Scientist: What is the starting design, and how does it sit? The target is a (2Fe-2S)-binding protein from Pseudomonadota, possibly just one domain of it.

Target sequence: MPLLIFRDHQGNQYDVEANCGDSVMNAAVLAGIDGILAECGGSLSCATCHAHVQPERFNELPEASSHEQAMLEGAVEPSQTSRLTCQIEVTDAMEGMIFTLPPSQY

Starting nanobody: EVQLVESGGGLVQPGGSLRLSCAASGRTDSIYSMGWYRQAPGKGRELVAGIKLIGDGTGYADSVKGRFTISRDNAKNTLYLQMNSLRPEDTAVYYCAFATATRSGNRIHIKFYWGQGTLVTVSS

Here is the predicted structure of the unmutated complex.
């Protein structure tokens, strides 16, 4: 099980032992991390599972679809490293990957 | 370590009801979040319902609100899911999951424990 790292805007760090095959969003929601809301359950009809992927490892992930890219334009504080975590499947290669949460999802 | 065993799955007609149970054993002292997830054939695993131990908060997926009820029995370390008004699209393997947290300064280590799953089939 890869260890995923979530950092919130308050300085807390969550070291989450995630399951391969789940989405990054599901790991964060089960972990009770308040910075990811997932209002649409990962259906790409909202942007409330937004996080910033660490820049050094961003290109390890499959490219965001055009639909995900369009939804990210409505996210809070979008950046070049923004992803919707419902669209990222957990893999062993992601060990130690860092996801930084925006200050809010609205 | 925490061990989880689900039970209560089965075949039921649309409109019927089932009650799932998840018995937890082992070291349960750091559990702070519990939930039911499901996985239909060819689909990813999705959250169905969750419960927080602090604040007694519950949450439900939109697809099950008003039909499913999550509850727990602290004395027996058992999590329940009451499923009413079942529909064919509720057919899935249902998993219970518990999250434990340990804090060291500003770092929180989260570990998940999963059951083996129990099959629910809703079919006429």
């Amino acid at each position: 099980m890869p260890l995923l790292i979530f950092r919130d805007h308050q300085g807390n760090q969550y070291d989450v032992e995630a399951n391969c095959g789940d989405s990054v969003m599901n790991a964060a929601v089960l972990a009770g991390i308040d910075g990811i809301l997932a209002e649409c359950g990962g259906s790409l009809s909202c942007a409330t599972c937004h996080a910033h992927v660490q820049p050094e490892r961003f290109n390890e992930l499959p490219e965001a679809s055009s639909h995900e890219q369009a939804m990210l334009e409505g996210a809070v504080e979008p950046s070049q490293t923004s992803r919707l975590t419902c669209q990222i499947e957990v893999t062993d290669a992601m060990e130690g990957m860092i996801f930084t949460l925006p200050p809010s999802q609205y | 370590e925490v061990q989880l065993v689900e039970s209560g799955g089965g075949l039921v007609q649309p409109g019927g009801s089932l009650r799932l149970s998840c018995a937890a054993s082992g070291r349960t002292d750091s559990i702070y979040s519990m939930g039911w997830y499901r996985q239909a054939p060819g689909k990813g695993r999705e959250l169905v319902a969750g419960i927080k131990l602090i604040g007694d908060g519950t949450g439900y997926a939109d697809s099950v609100k008003g039909r499913f009820t999550i509850s727990r029995d602290n004395a027996k370390n058992t999590l329940y899911l009451q499923m009413n008004s079942l529909r064919p699209e509720d057919t899935a393997v249902y998993y219970c999951a518990f999250a434990t947290a340990t804090r060291s300064g500003n770092r929180i280590h989260i570990k998940f424990y999963w059951g083996q799953g129990t099959l629910v089939t809703v079919s006429s």

Colleague: All the structures and effects here are model predictions, unverified by measurement. Numbering is sequential along each chain, not an antibody scheme. The binder's CDR3 runs along a target strand, with N106, I108 and I110 pairing backbone to backbone with Q13, D15 and E17. The binder's Y37, A97, F112 and W114 gather around L30 on a target helix, while CDR1 hydrogen-bonds to that helix's backbone. Binder R45 and K52 form salt bridges with target D22 and D34, respectively.

Scientist: I only have budget for mutations that improve binding. Does R103->D, in CDR3, qualify?

Colleague: It doesn't; predicted binding is flat. Arginine hydrogen-bonds to the target's N12, whereas aspartate finds no steady partner. The binder's R107 also stops resting on target Q13. Neither contact seems to matter much, so we keep the starting design as the parent.

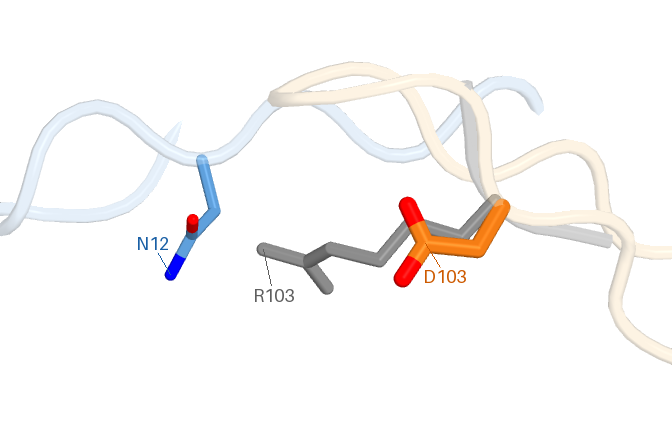
R103->D beside target N12, with the old side chain in gray, the new one in orange and target residues in blue. In every panel, a dashed line is a polar contact in that particular model; the text counts only contacts that most of the models share.

Scientist: Does I110->N, further along CDR3, improve or worsen binding?

Colleague: It worsens predicted binding greatly, and the parent stays. Isoleucine lies against the target's V16 and A31 while its backbone pairs with D15 and E17. With asparagine, no reliable bound arrangement emerges. I infer that this nonpolar spot between strand and helix rejects an amide, which would shed water without gaining hydrogen-bond partners.

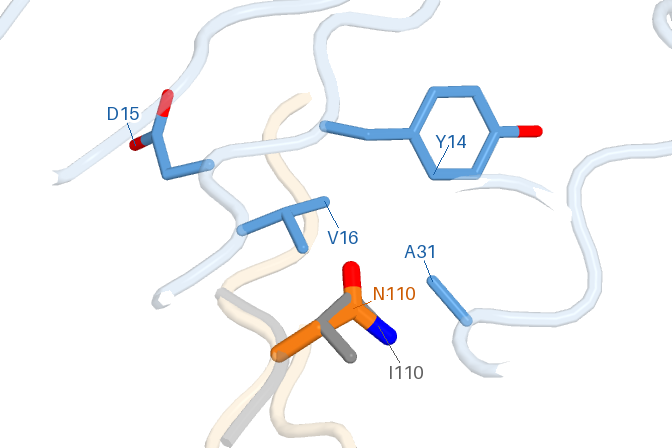
I110->N with target Y14, D15, V16 and A31.

Scientist: Is R103->K expected to keep, gain or lose binding?

Colleague: Likely to keep it. Lysine retains the positive charge but loses the hydrogen bond to target N12 and settles on nothing else. Since either charge gives much the same result, this position appears to contribute little. We stay with arginine.

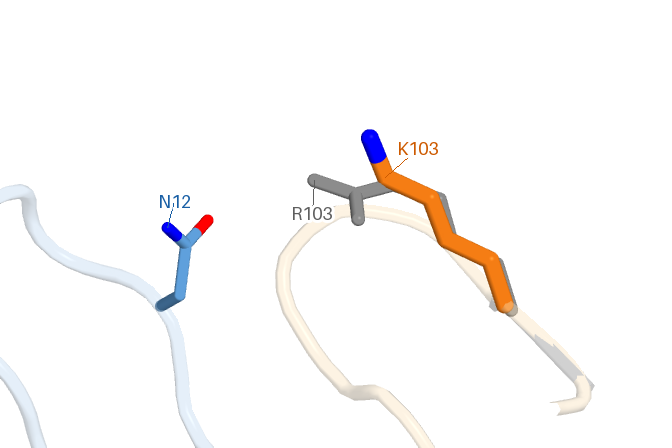
R103->K near target N12.

Scientist: What's your verdict on N106->T + R107->K in CDR3: a help, a hindrance or neither?

Colleague: Neither, by the prediction, so the parent stands. Threonine gives up asparagine's hydrogen bond to the target's G11 backbone but preserves the backbone pairing with Q13. Lysine still leans on Q13, without arginine's salt bridge to D15. Those side-chain bonds look dispensable together, perhaps because water competes well for them.

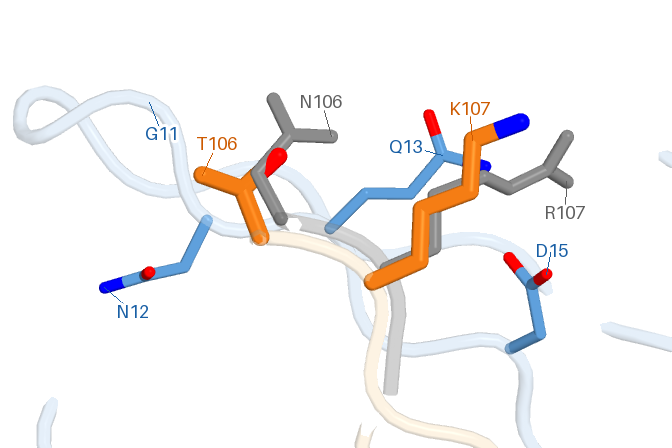
N106->T + R107->K with target G11, N12, Q13 and D15.

Scientist: Is F112->N, late in CDR3, a stronger or weaker binder than the parent?

Colleague: Neither; it is predicted to bind equivalently. The phenyl ring touches target V16, E17, A27, L30 and A31, while the smaller, polar asparagine reaches only L30. The contacts don't explain why that loss costs so little. Phenylalanine stays in the parent.

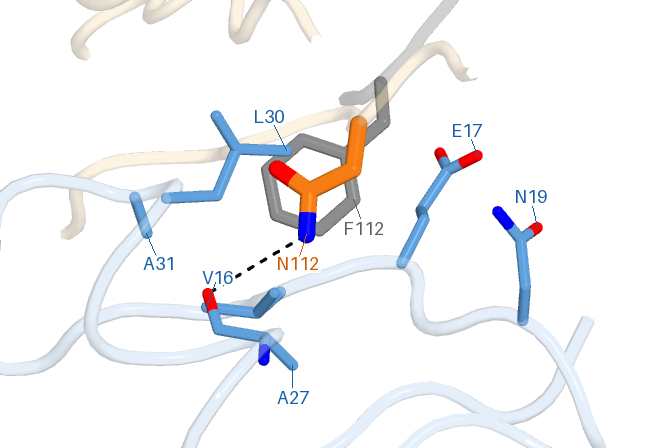
F112->N with target V16, E17, N19, A27, L30 and A31.

Scientist: Does its neighbor K111->D earn a place in my budget?

Colleague: No; computed binding is level, and we leave it out. Lysine rests against the target's E17. Aspartate puts a negative charge near that glutamate, and the binder's H109 loses its hydrogen bond to E17. That sounds unfavorable, but surrounding water may soften the repulsion.

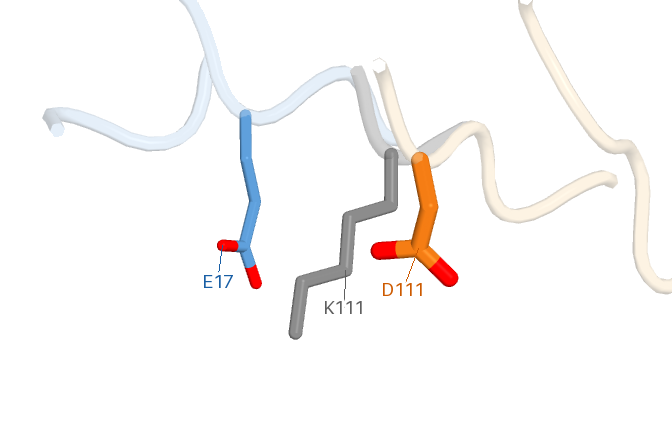
K111->D beside target E17.

Scientist: Can you tell me whether S33->A + R103->Q, spanning CDR1 and CDR3, improves or worsens binding?

Colleague: It worsens it, in the model, so both are dropped. Serine hydrogen-bonds to the target's L30 backbone; alanine has no hydroxyl and only grazes L30 and G32. Glutamine loses the bond to target N12, and the binder's W114 loses its bond to N19. Because other replacements at 103 are neutral, I suspect the missing hydroxyl, though S33->A is not tested alone.

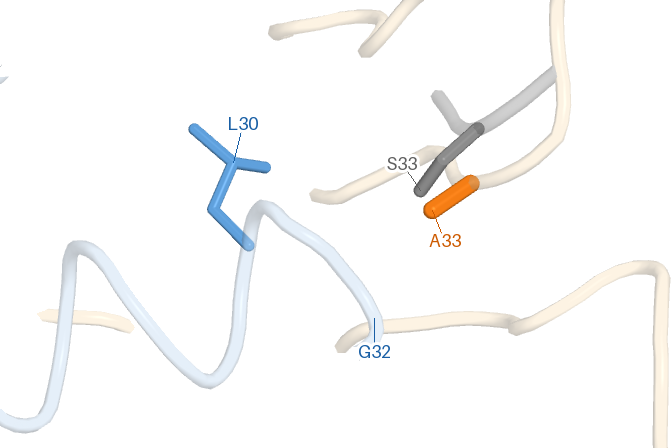
S33->A with target L30 and G32.

Scientist: Should R107->S keep, gain or lose binding?

Colleague: It is expected to keep it. Serine still touches target Q13 and replaces the salt bridge to D15 with a hydrogen bond, although the binder's N106 loses its backbone pairing with Q13. A positive charge at 107 seems optional. The parent is unchanged.

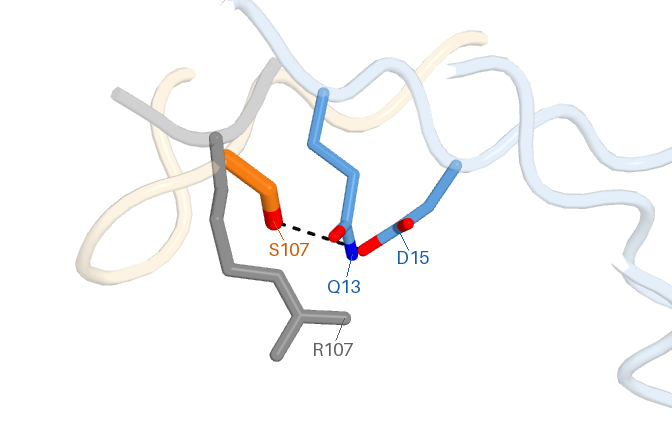
R107->S with target Q13 and D15.

Scientist: Is Y32->I, in CDR1, a help or a hindrance?

Colleague: A predicted help, and it becomes the parent. Tyrosine hydrogen-bonds to the backbone of target A31, whereas isoleucine just brushes that residue. A compact nonpolar side chain may sit more easily against the helix, but the contacts alone don't account for the gain.

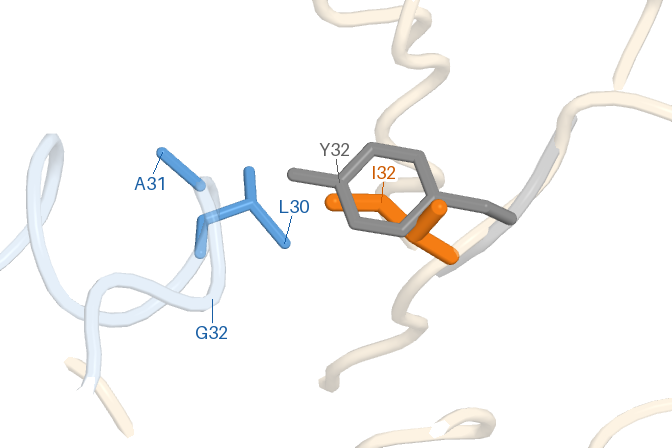
Y32->I with target L30, A31 and G32.

Scientist: Against that parent, is G57->R + I110->V stronger or weaker?

Colleague: A stronger binder, as modelled, and both mutations carry forward. In CDR2, glycine has no lasting target contact, while arginine reaches D34 on a target loop and forms a salt bridge. Valine is shorter than isoleucine but still nonpolar, and retains the packing on target V16 and A31 and the backbone pairing with D15 and E17. The new charge pair is a plausible cause, but this round can't separate the mutations.

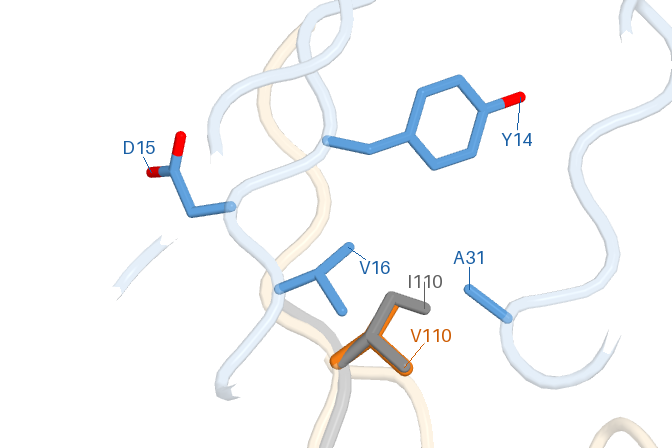
I110->V with target Y14, D15, V16 and A31.

Scientist: Would I108->L, in CDR3, be worth paying for?

Colleague: It wouldn't; expected binding is flat. Leucine maintains the backbone bonds to target Q13 and D15 and the packing on Y14, losing only isoleucine's touch on N12. Either branching pattern apparently covers the aromatic ring well enough. We retain isoleucine.

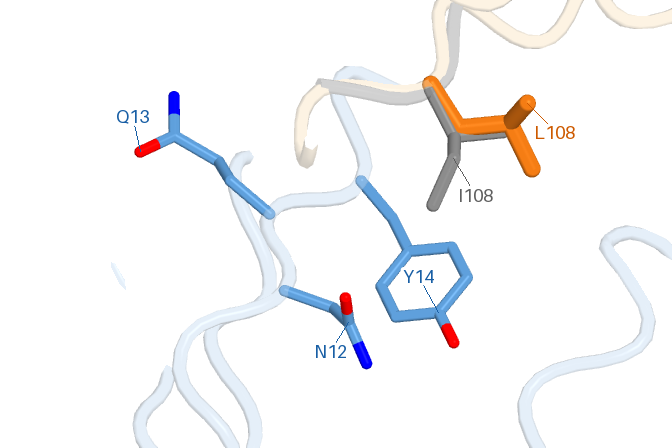
I108->L with target N12, Q13 and Y14.

Scientist: Does F112->H improve or worsen binding?

Colleague: The prediction is that it worsens it, so we discard it. In this parent, phenylalanine contacts target V16, A27, L30 and A31. Histidine loses A31, keeps the others and adds a hydrogen bond to the A27 backbone. That bond may not repay putting a polar ring against nonpolar residues. Polarity alone can't be the explanation, though, since asparagine is tolerated in the starting design.

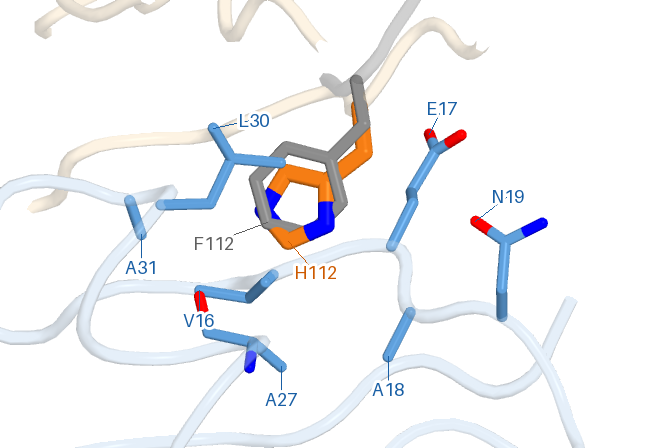
F112->H with target V16, E17, A18, N19, A27, L30 and A31.

Scientist: And F112->P: keep, gain or lose?

Colleague: Likely to gain binding, which makes it the new parent. Proline leaves phenylalanine's patch and lies against target M1 and E17, while the binder's framework L47 gains contact with V29 on the helix. Proline restricts the backbone and takes less room, so it may shape CDR3 in a way that lets the framework settle against the target.

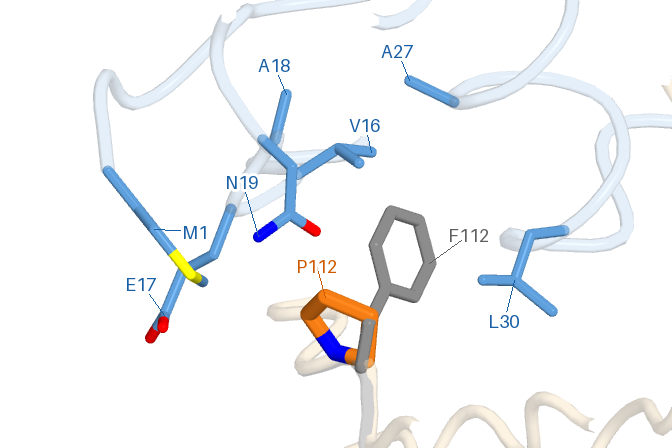
F112->P with target M1, V16, E17, A18, N19, A27 and L30.

Scientist: How do you judge D56->G, in CDR2: help, hindrance or neither?

Colleague: Neither, really, in the model. Aspartate has no persistent contact with the target, and nor does glycine. Removing a charge and loosening the backbone away from the interface seem to matter little, so the parent stays.

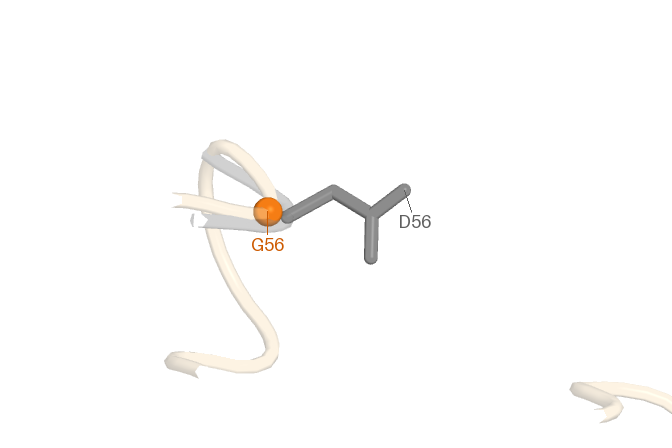
D56->G, with no target residue near enough to be drawn.

Scientist: Which describes P112->I, a stronger binder or a weaker one?

Colleague: A weaker one, by prediction, so proline remains. Isoleucine trades target M1 and E17 for V16, A27 and L30, much of the patch phenylalanine covers. The framework also loses the contacts of L47 with target V29 and D62 with target C40. This suggests that how the whole binder sits matters more than filling that patch.

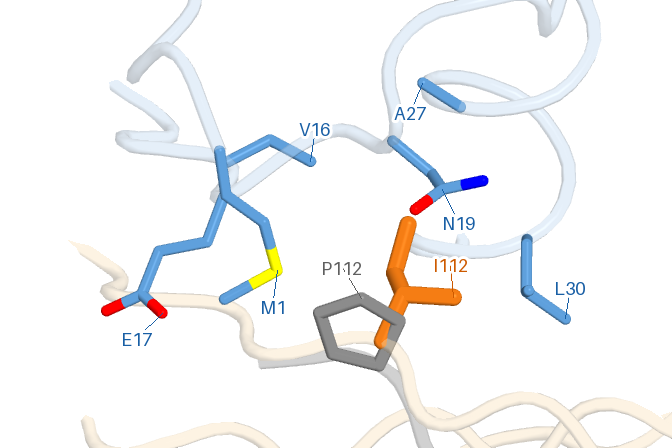
P112->I with target M1, V16, E17, N19, A27 and L30.

Scientist: Does N106->R + V110->I qualify for the budget?

Colleague: It doesn't; predicted binding holds steady, and neither is adopted. Arginine keeps the backbone pairing with target Q13, swaps the hydrogen bond to G11 for bonds to N12 and the Q10 backbone, and lies along G11 and N12. Isoleucine makes the same contacts as valine. Extra polar contacts at this end of the strand seem to buy little, and the result hints that R57 drives the earlier gain with valine.

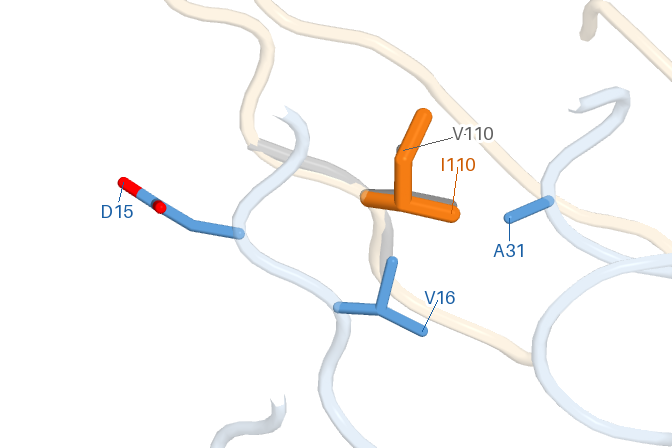
V110->I with target D15, V16 and A31.

Scientist: Does K111->R improve or worsen binding to the target?

Colleague: Neither; the prediction looks neutral, and lysine stays. Arginine rests on target E17 as lysine does and adds a salt bridge. The binder's N106 gains packing on target G11, while P112 loses M1. With aspartate also neutral here, charge at 111 appears to have little influence.

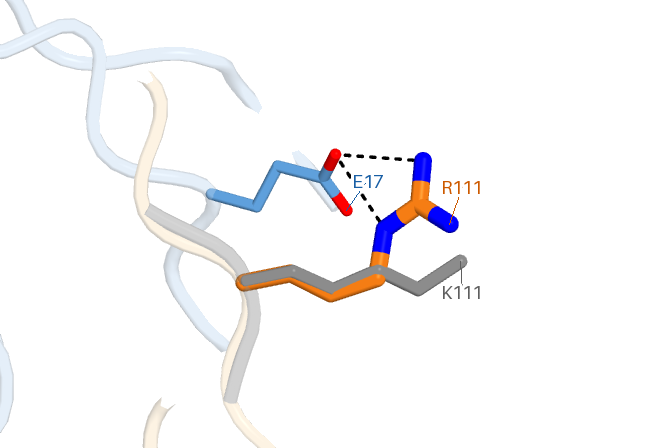
K111->R beside target E17.

Scientist: So which design is best overall?

Colleague: The one carrying Y32->I + G57->R + I110->V + F112->P. It is predicted to bind far better than the start, with a confidently modelled interface.

Final sequence: EVQLVESGGGLVQPGGSLRLSCAASGRTDSIISMGWYRQAPGKGRELVAGIKLIGDRTGYADSVKGRFTISRDNAKNTLYLQMNSLRPEDTAVYYCAFATATRSGNRIHVKPYWGQGTLVTVSS

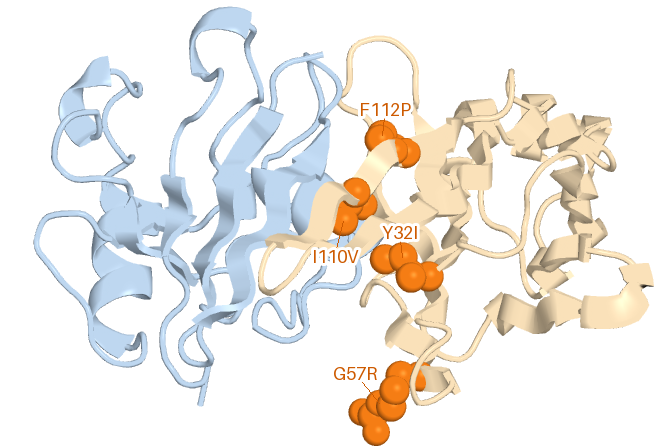
The whole final complex, with the target in pale blue, the binder in pale orange and side chains that differ from the start as orange spheres.

Scientist: What does this target want from a binder?

Colleague: The predictions favor a CDR3 that pairs its backbone with the target's Q13 to E17 strand, supported by nonpolar side chains: isoleucine or leucine at binder 108 against target Y14, and valine or isoleucine at 110 against V16 and A31. Asparagine at 110 is the clearest thing to avoid.

Around the target helix, they favor isoleucine over tyrosine at binder 32 and probably serine's hydroxyl at 33. At 112 they favor proline, with histidine and isoleucine best avoided. The binder's Y37, A97, A99 and W114 surround target L30, and R45 and K52 meet the acidic D22 and D34, though none of these is varied. Arginine at 57 is worth keeping, with the caveat that its salt bridge is not among the final model's steady contacts.

Binder positions 56, 103, 106, 107 and 111 tolerate the changes tried, and extra hydrogen bonds or salt bridges at 106 and 111 bring no predicted gain. The models favor preserving the strand pairing and its nonpolar packing, then refining the fit against the helix.